# Mutating a nanobody against an acyl-CoA thioesterase

The target is an acyl-CoA thioesterase from Alphaproteobacteria.

Target sequence: MTLHRLEHVVSFGDCDPAGIVFYPNYYAWMDATFHGYLRTSGPGHAALCRDLGARGVGLMETGMRYRAPASDGDRIEITLDAIDWAEKSLRASFTARVGARLIFEGFETRGLFVADAEGRLRAAPVAALRALLG

Starting nanobody, numbered sequentially along the chain: QVQLVESGGGLVQAGDSLRLSCAASGLTFITWEMGWFRQAPGREREFVASINPFGIPKYGTDSVKGRFAISRDNAKNTMYLQMNSLKPEDTAVYYCAARKPKENTWDNAYWGQGTQVTVSS

The predicted pose of the binder on its target:
Amino acid sequence: MTLHRLEHVVSFGDCDPAGIVFYPNYYAWMDATFHGYLRTSGPGHAALCRDLGARGVGLMETGMRYRAPASDGDRIEITLDAIDWAEKSLRASFTARVGARLIFEGFETRGLFVADAEGRLRAAPVAALRALLG
Amino acid sequence: QVQLVESGGGLVQAGDSLRLSCAASGLTFITWEMGWFRQAPGREREFVASINPFGIPKYGTDSVKGRFAISRDNAKNTMYLQMNSLKPEDTAVYYCAARKPKENTWDNAYWGQGTQVTVSS
Repeated sequence: MTLHRLEHVVSFGDCDPAGIVFYPNYYAWMDATFHGYLRTSGPGHAALCRDLGARGVGLMETGMRYRAPASDGDRIEITLDAIDWAEKSLRASFTARVGARLIFEGFETRGLFVADAEGRLRAAPVAALRALLG
Repeated sequence: QVQLVESGGGLVQAGDSLRLSCAASGLTFITWEMGWFRQAPGREREFVASINPFGIPKYGTDSVKGRFAISRDNAKNTMYLQMNSLKPEDTAVYYCAARKPKENTWDNAYWGQGTQVTVSS
């Protein structure tokens, strides 16, 4: 079941000299999809952090497997397909398509970062974040 | 309706231990900061300890550090205060409180009715 989606029409400026999407733009769009989910299922990143007393829902690991290129004029759809919740992290899984053509499969592993009693950042249990995204 | 119900108070001897419980209902417990306050006769209500949604505690005065331990059980919607090496000056009504972590004060917190702890010498 799709948790969130972002659609973007690829422009000339999104592409490299070979005429295909410059790969960091895929990461920007994948990240925007995650934050879009936070805005539709909750009050968005900043408000979630204030509500929890947290510093951030920060990235610990990310990656992408490229299946086919996207080019100027393509309507790319990025979907957040699932979140796998562990005790102190979440793993968000993404797919990108132009029509039936698979462009990439990607992921973000994130923690909920809080200051401990000494002011040091640490990953905290994510159950409270999950509860606010209900 | 938010409700906080304290239990576990009573009369004990100096040096004894007690564990207070606060059962919470009507809120999504795991997202709330929970706290213990106490009020002795002739004194203002004072902060004893709090525990945020992530299990990180704060303690009030040095006199309670090392003797008291706050904890929470999110599965049971319950907060605890383990009080060890009790002294007569710990005699007070102990109140459970709950607030959203974004609040900077406890002025808008929800409060329980309190449980009496009496420590005889």

All structures and effects on binding here are computed predictions, not measurements.

## Lys102→Leu

In the binder's CDR3, Lys102 lies against target Asp51 and forms a salt bridge with it. With leucine there, the candidate ranks far worse than the starting design, which remains the current lead. No reliable pose emerges, probably because the mutation removes this design's only salt bridge to the target.

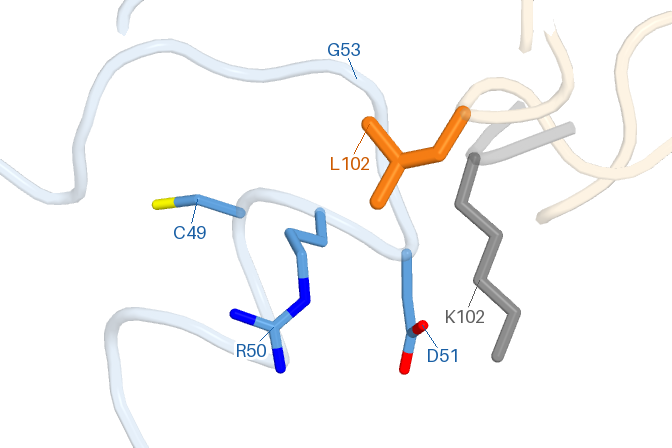
Lys102→Leu near target Arg50 and Asp51, with the old side chain gray, the new one orange and target residues blue. Throughout, dashed lines are the polar contacts of just the one model drawn; the description keeps to bonds found in a majority of the models.

## Ile30→Val + Thr31→Val + Lys100→Arg

In CDR1, Ile30 touches target Ala127, Ala128 and Ala131, and Thr31 touches Leu52, Ala128 and Leu132. Lys100 in CDR3 has no steady partner. The modelled interface improves, and this candidate becomes the current lead.

Val30 keeps Ala127 and Ala128, Val31 keeps Ala128 and Leu132, and Arg100 gains a salt bridge to target Asp51, while binder Ile56 loosens from Asp116. The valines plausibly suit this nonpolar helix face, and arginine may reach the carboxylate more easily, but their contributions cannot be separated.

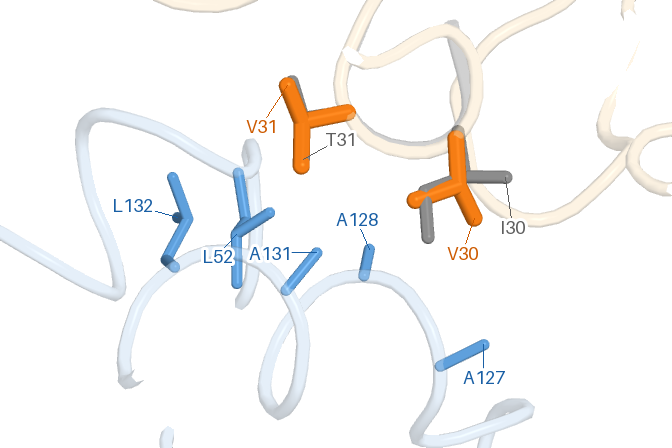
Ile30→Val and Thr31→Val beside target Leu52, Ala127, Ala128, Ala131 and Leu132.

## Pro53→Leu + Pro101→Gly

Pro53 in CDR2 only grazes target Leu52 and Ala128, while Pro101 in CDR3 rests on Asp51 and Leu52. Predicted affinity is lower than for the current lead. Leu53 merely brushes Leu52, and Gly101 hardly reaches Asp51, although binder Phe54 picks up target Pro125. Lost packing at 101 or floppier loops without the prolines could be responsible.

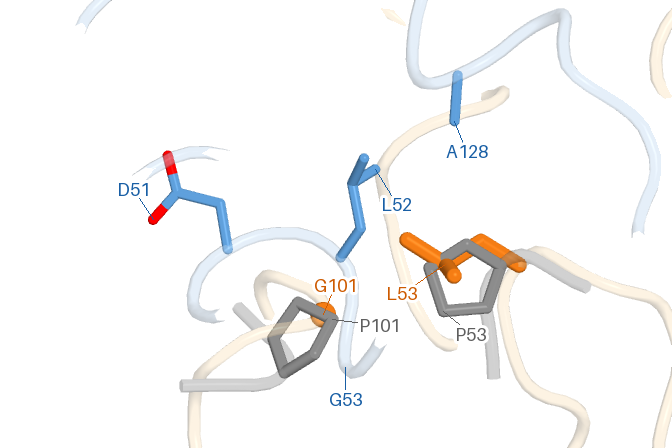
Pro53→Leu and Pro101→Gly with target Asp51, Leu52, Gly53 and Ala128.

## Ile56→Met

Ile56 in CDR2 makes only glancing contact with the target from Val114 to Ala117. The methionine candidate is a better predicted binder and takes over as the current lead. Met56 settles against Val114 and Asp116, suggesting that a longer, unbranched side chain spans a gap that isoleucine fills poorly.

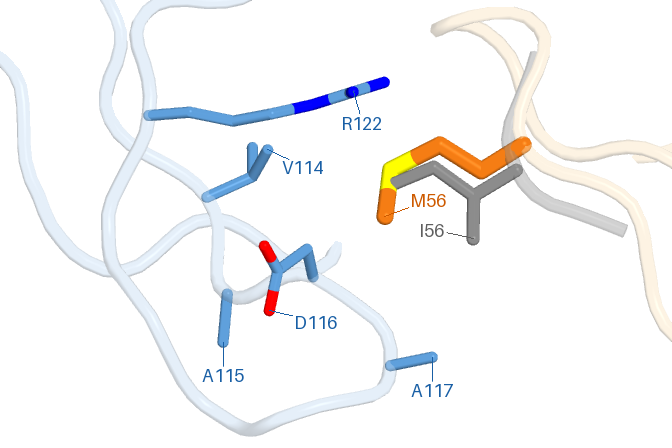
Ile56→Met next to target Val114, Ala115, Asp116 and Ala117.

## Phe54→Tyr + Pro101→Met

Phe54 in CDR2 sits among target Leu52, Leu112, Val114 and Ala124, and binder Pro101 contacts Asp51 and Leu52. The calculation favors the pair, so both mutations join the current lead.

Tyr54 retains Leu112, Val114 and Ala124, adds Pro125 and hydrogen-bonds to the backbone of Leu52. Met101 lies over Leu52 and Gly53. Tyrosine seems to add a polar anchor while preserving ring packing, though either mutation could account for the gain.

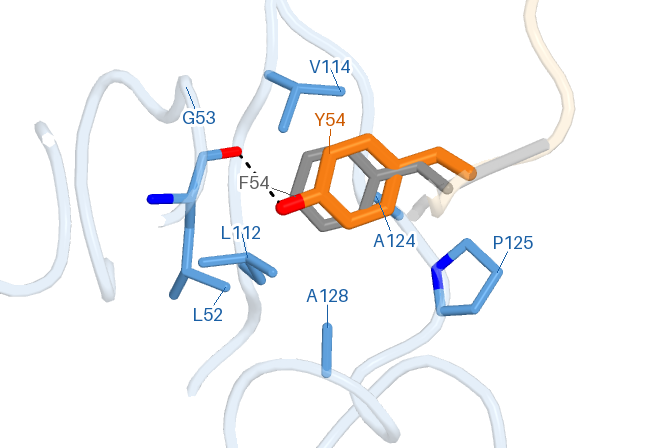
Phe54→Tyr among target Leu52, Leu112, Val114, Ala124 and Pro125.

## Lys102→Ser + Asn108→Tyr

Binder Lys102 now touches target Asp51 without a salt bridge, and Asn108, also in CDR3, has no stable target contact. The modelled interface deteriorates sharply. Neither new residue engages the target steadily, and binder Met101 loses Gly53. This candidate alone cannot show which mutation is at fault.

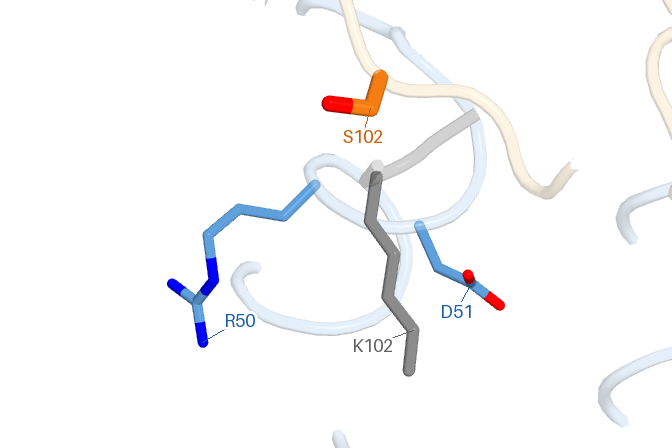
Lys102→Ser near target Arg50 and Asp51.

## Val30→Ala + Arg100→Lys

Binder Val30 covers target Ala127 and Ala128, while Arg100 pairs with Asp51. This candidate is a much poorer predicted binder than the current lead and cannot be placed with confidence. Alanine may cover too little of the helix, and lysine, despite its charge, made no steady contact from position 100 in the starting design.

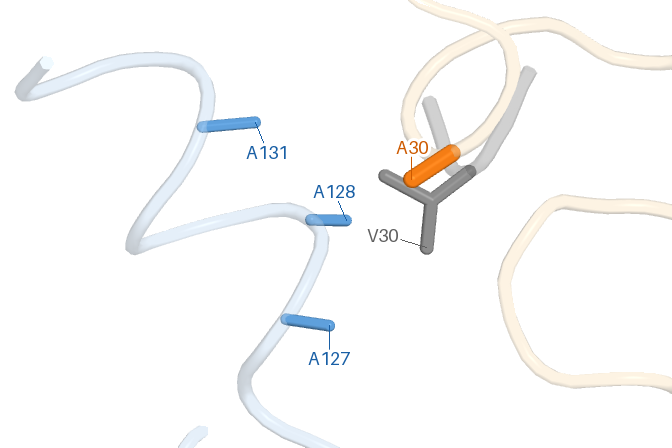
Val30→Ala facing target Ala127, Ala128 and Ala131.

## Val31→Ile + Lys102→Ser

Binder Val31 rests on target Ala128 and Leu132, and Lys102 on Asp51. Predicted affinity is essentially unchanged, and the current lead stays. Ile31 keeps the same helix partners, while Ser102 only skims Arg50 and Asp51. Lys102 thus appears dispensable once Arg100 supplies the salt bridge, unless the isoleucine masks a loss.

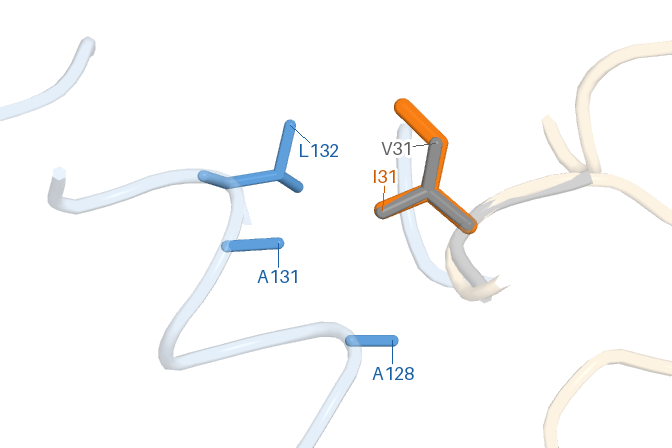
Val31→Ile against target Ala128, Ala131 and Leu132.

## Val31→Ile + Arg100→Asp + Lys102→Arg

In the current lead, Val31 meets target Ala128 and Leu132, Arg100 bridges to Asp51, and Lys102 leans on that same aspartate. The combination ranks worse.

Ile31 and Arg102 keep their predecessors' partners, but Asp100 has none, and binder Val30 and Met101 lose Ala128 and Gly53 respectively. The likeliest cost is the charge reversal near Asp51, which removes a salt bridge that Arg102 does not replace.

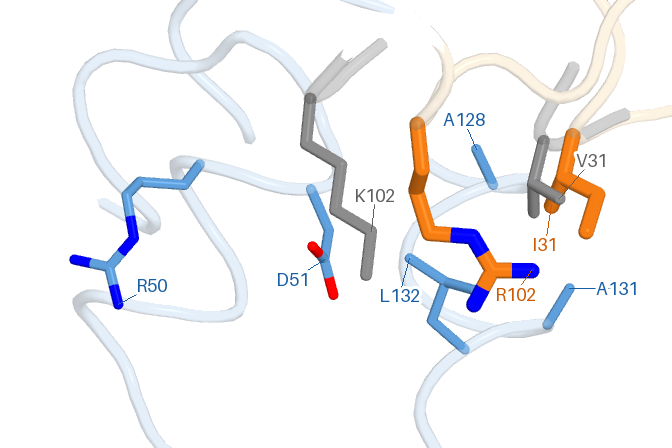
Val31→Ile and Lys102→Arg with target Arg50, Asp51, Ala128 and Leu132.

## Tyr54→Val + Arg100→Glu

Binder Tyr54 covers the nonpolar patch around target Leu112 and bonds to the Leu52 backbone, while Arg100 holds Asp51. The calculation strongly disfavors this candidate and finds no dependable pose. Valine lacks both ring and hydroxyl, and glutamate may repel Asp51, so both anchors are probably lost together.

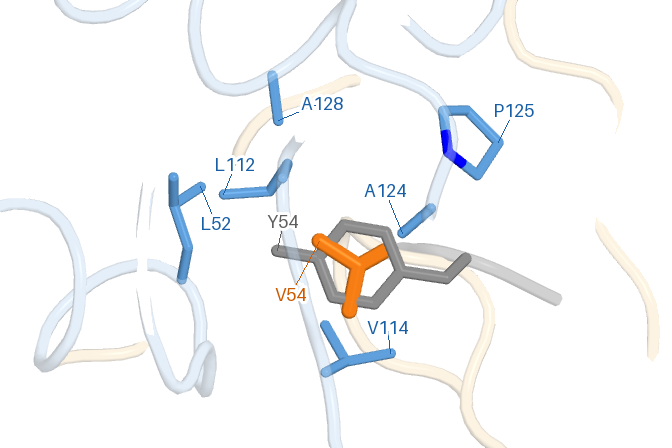
Tyr54→Val amid target Leu52, Leu112, Val114, Ala124 and Pro125.

## Val31→Ser + Tyr54→Arg + Lys102→Leu

Binder Val31 contacts target Ala128 and Leu132, Tyr54 occupies the Leu112 and Val114 patch, and Lys102 touches Asp51. Predicted affinity is far lower. The binder's placement is too uncertain to assign contacts, but putting a polar serine and a charged arginine against nonpolar surfaces is a plausible cause.

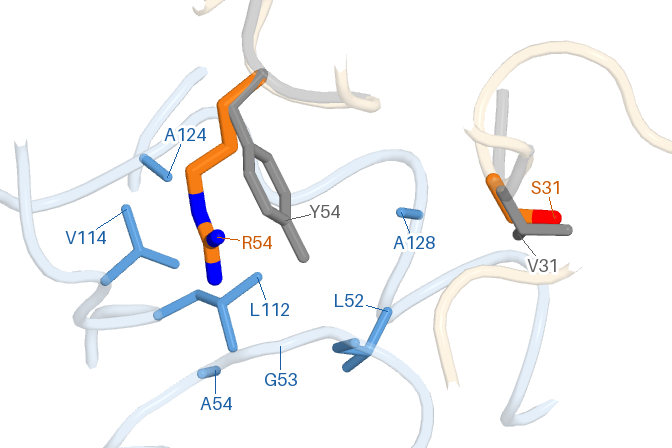
Val31→Ser and Tyr54→Arg, with the variant laid onto the earlier design's pose, near target Leu52, Leu112, Val114 and Ala128.

## Asn108→Tyr

Binder Asn108 makes no lasting contact with the target. With tyrosine as the sole mutation, the candidate ranks far worse. Tyr108 finds no partner either, yet binder Met56 loses Val114 and Met101 loses Gly53. Direct contacts do not explain this, and an effect on CDR3 shape is only a guess. The result does suggest that Tyr108 drove the earlier decline alongside Lys102→Ser.

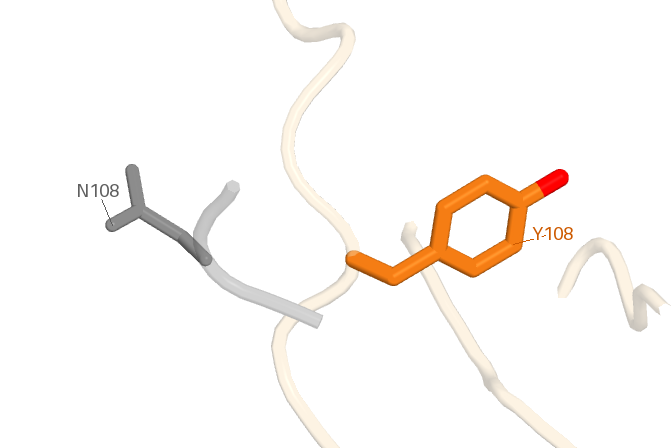
Asn108→Tyr, with the old binder laid onto the new pose and no target residue close enough to draw.

## Pro53→Asn + Tyr54→Thr + Arg100→His

Binder Pro53 lightly brushes target Ala128, Tyr54 joins the nonpolar patch to the Leu52 backbone, and Arg100 pairs with Asp51. The result is a far poorer predicted binder, with no convincing pose. Threonine probably cannot match tyrosine's reach, and mostly neutral histidine is an unlikely substitute for arginine. The part played by Asn53 is unclear.

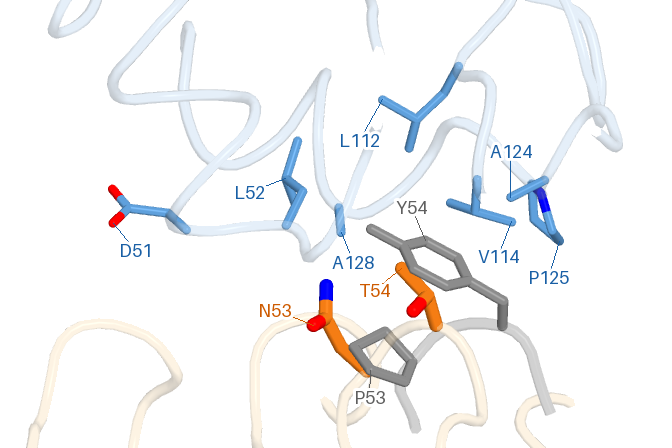
Pro53→Asn and Tyr54→Thr near target Leu52, Leu112, Val114 and Ala128.

## Met101→Glu

Binder Met101 lies across target Leu52 and Gly53. With glutamate, the modelled interface deteriorates greatly. Glu101 keeps Leu52 but not Gly53, and binder Tyr54 gains packing against Leu52. These small shifts suggest that charge matters more here, since the carboxylate sits against a leucine and close to target Asp51.

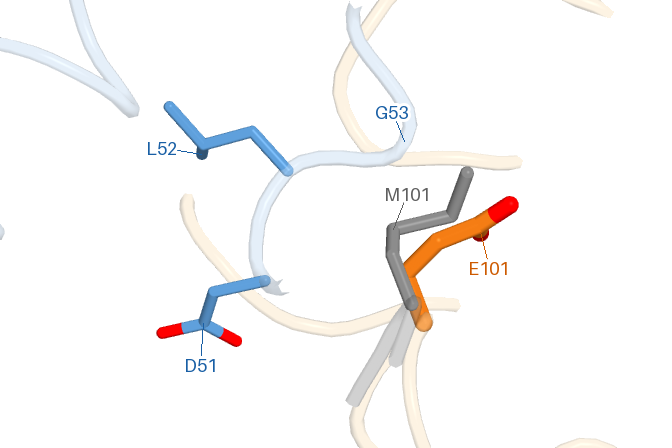
Met101→Glu beside target Asp51, Leu52 and Gly53.

## Tyr54→Thr + Lys102→Asn

Binder Tyr54 bonds to target Leu52 and touches Leu112, Val114, Ala124 and Pro125, while Lys102 meets Asp51. The pair is heavily disfavored by the calculation.

Thr54 still reaches most of the patch but lacks the hydrogen bond and the Pro125 contact. Asn102 scarcely touches Asp51, and binder Met101 slides from Leu52 and Gly53 onto Asp51. Because serine seemed tolerable at 102, losing tyrosine is the likelier cause.

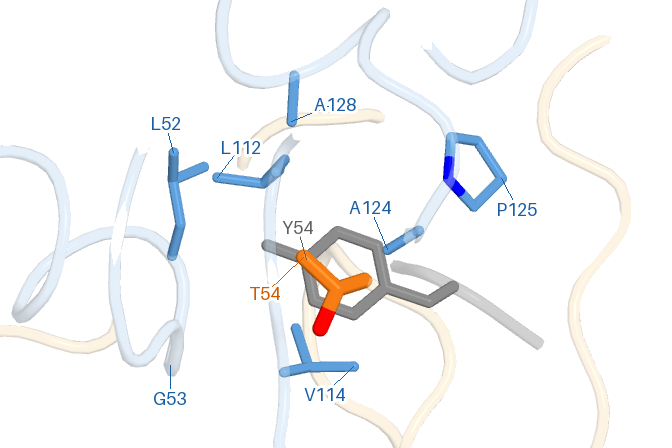
Tyr54→Thr with target Leu52, Leu112, Val114, Ala124 and Pro125.

## Met56→Ile

Met56 in the current lead rests on target Val114. Restoring isoleucine lowers predicted affinity. Ile56 has no consistent contact, and elsewhere binder Tyr54 gains packing on Leu52 while Met101 loses Gly53. This supports the idea that position 56 benefits from methionine's reach.

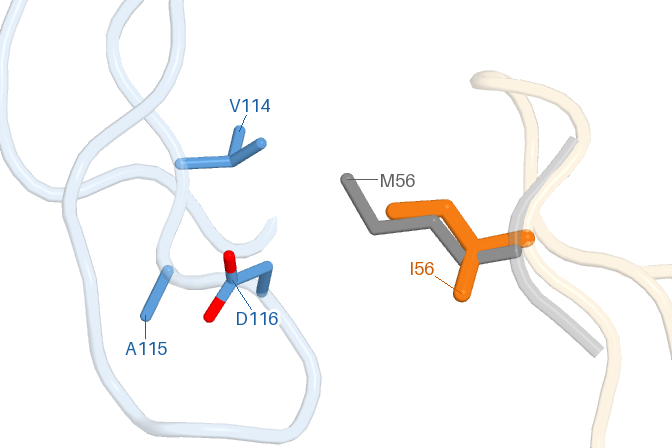
Met56→Ile alongside target Val114, Ala115 and Asp116.

## Tyr54→Phe + Met56→Ile + Lys102→Leu

Binder Tyr54 hydrogen-bonds to target Leu52 from the nonpolar patch, Met56 touches Val114, and Lys102 touches Asp51. This candidate ranks much worse than the current lead.

Phe54 stays on the patch without the hydrogen bond or Pro125, and Ile56 only grazes Val114 and Ala115. Leu102 lies against Arg50 and Asp51, while binder Met101 loses Gly53. Several costs probably add up, and since Ile56 and Leu102 were each disfavored alone, the missing hydroxyl cannot be singled out.

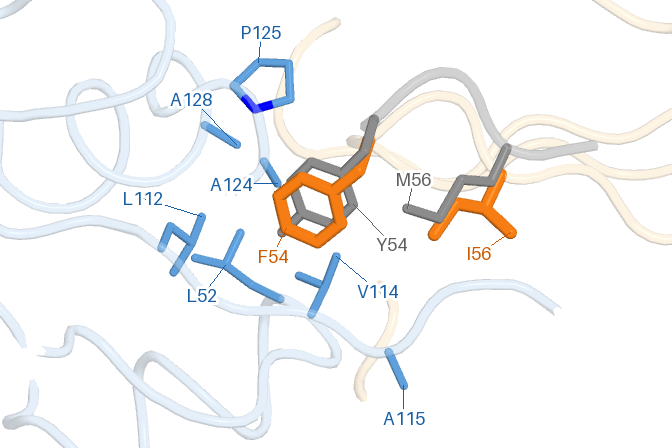
Tyr54→Phe and Met56→Ile near target Leu52, Leu112, Val114, Ala115 and Pro125.

## The final design and what the target wants

The best design carries Ile30→Val + Thr31→Val + Phe54→Tyr + Ile56→Met + Lys100→Arg + Pro101→Met. It ranks far better than the start, and its interface is predicted with confidence.

Final sequence: QVQLVESGGGLVQAGDSLRLSCAASGLTFVVWEMGWFRQAPGREREFVASINPYGMPKYGTDSVKGRFAISRDNAKNTMYLQMNSLKPEDTAVYYCAARRMKENTWDNAYWGQGTQVTVSS

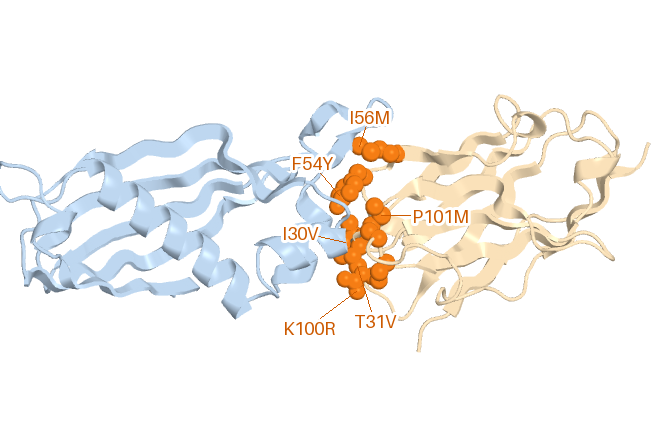
The whole final complex, with the target pale blue, the binder pale orange and side chains that differ from the start as orange spheres.

The predictions favor a mostly nonpolar interface with two polar anchors. One is binder Tyr54, whose ring covers target Leu112, Val114, Ala124 and Pro125 and which hydrogen-bonds to the Leu52 backbone. The other is a salt bridge to target Asp51, supplied by Arg100. Neither position was mutated alone, so their importance is inferred from combinations.

Around these anchors, the calculation favors compact nonpolar side chains on the target helix bearing Ala127, Ala128 and Leu132: valine at binder position 30, and valine or perhaps isoleucine at 31. Long, flexible methionines suit position 56, reaching target Val114, and position 101, covering Leu52 and Gly53. Lysine remains the safe choice at 102, though serine appears tolerable when Arg100 is present.

The predictions argue against acidic residues at binder positions 100 and 101, small or charged residues at 54, and leucine at 102. They also disfavor tyrosine at 108, which shows that a position without steady target contacts is not necessarily free to change.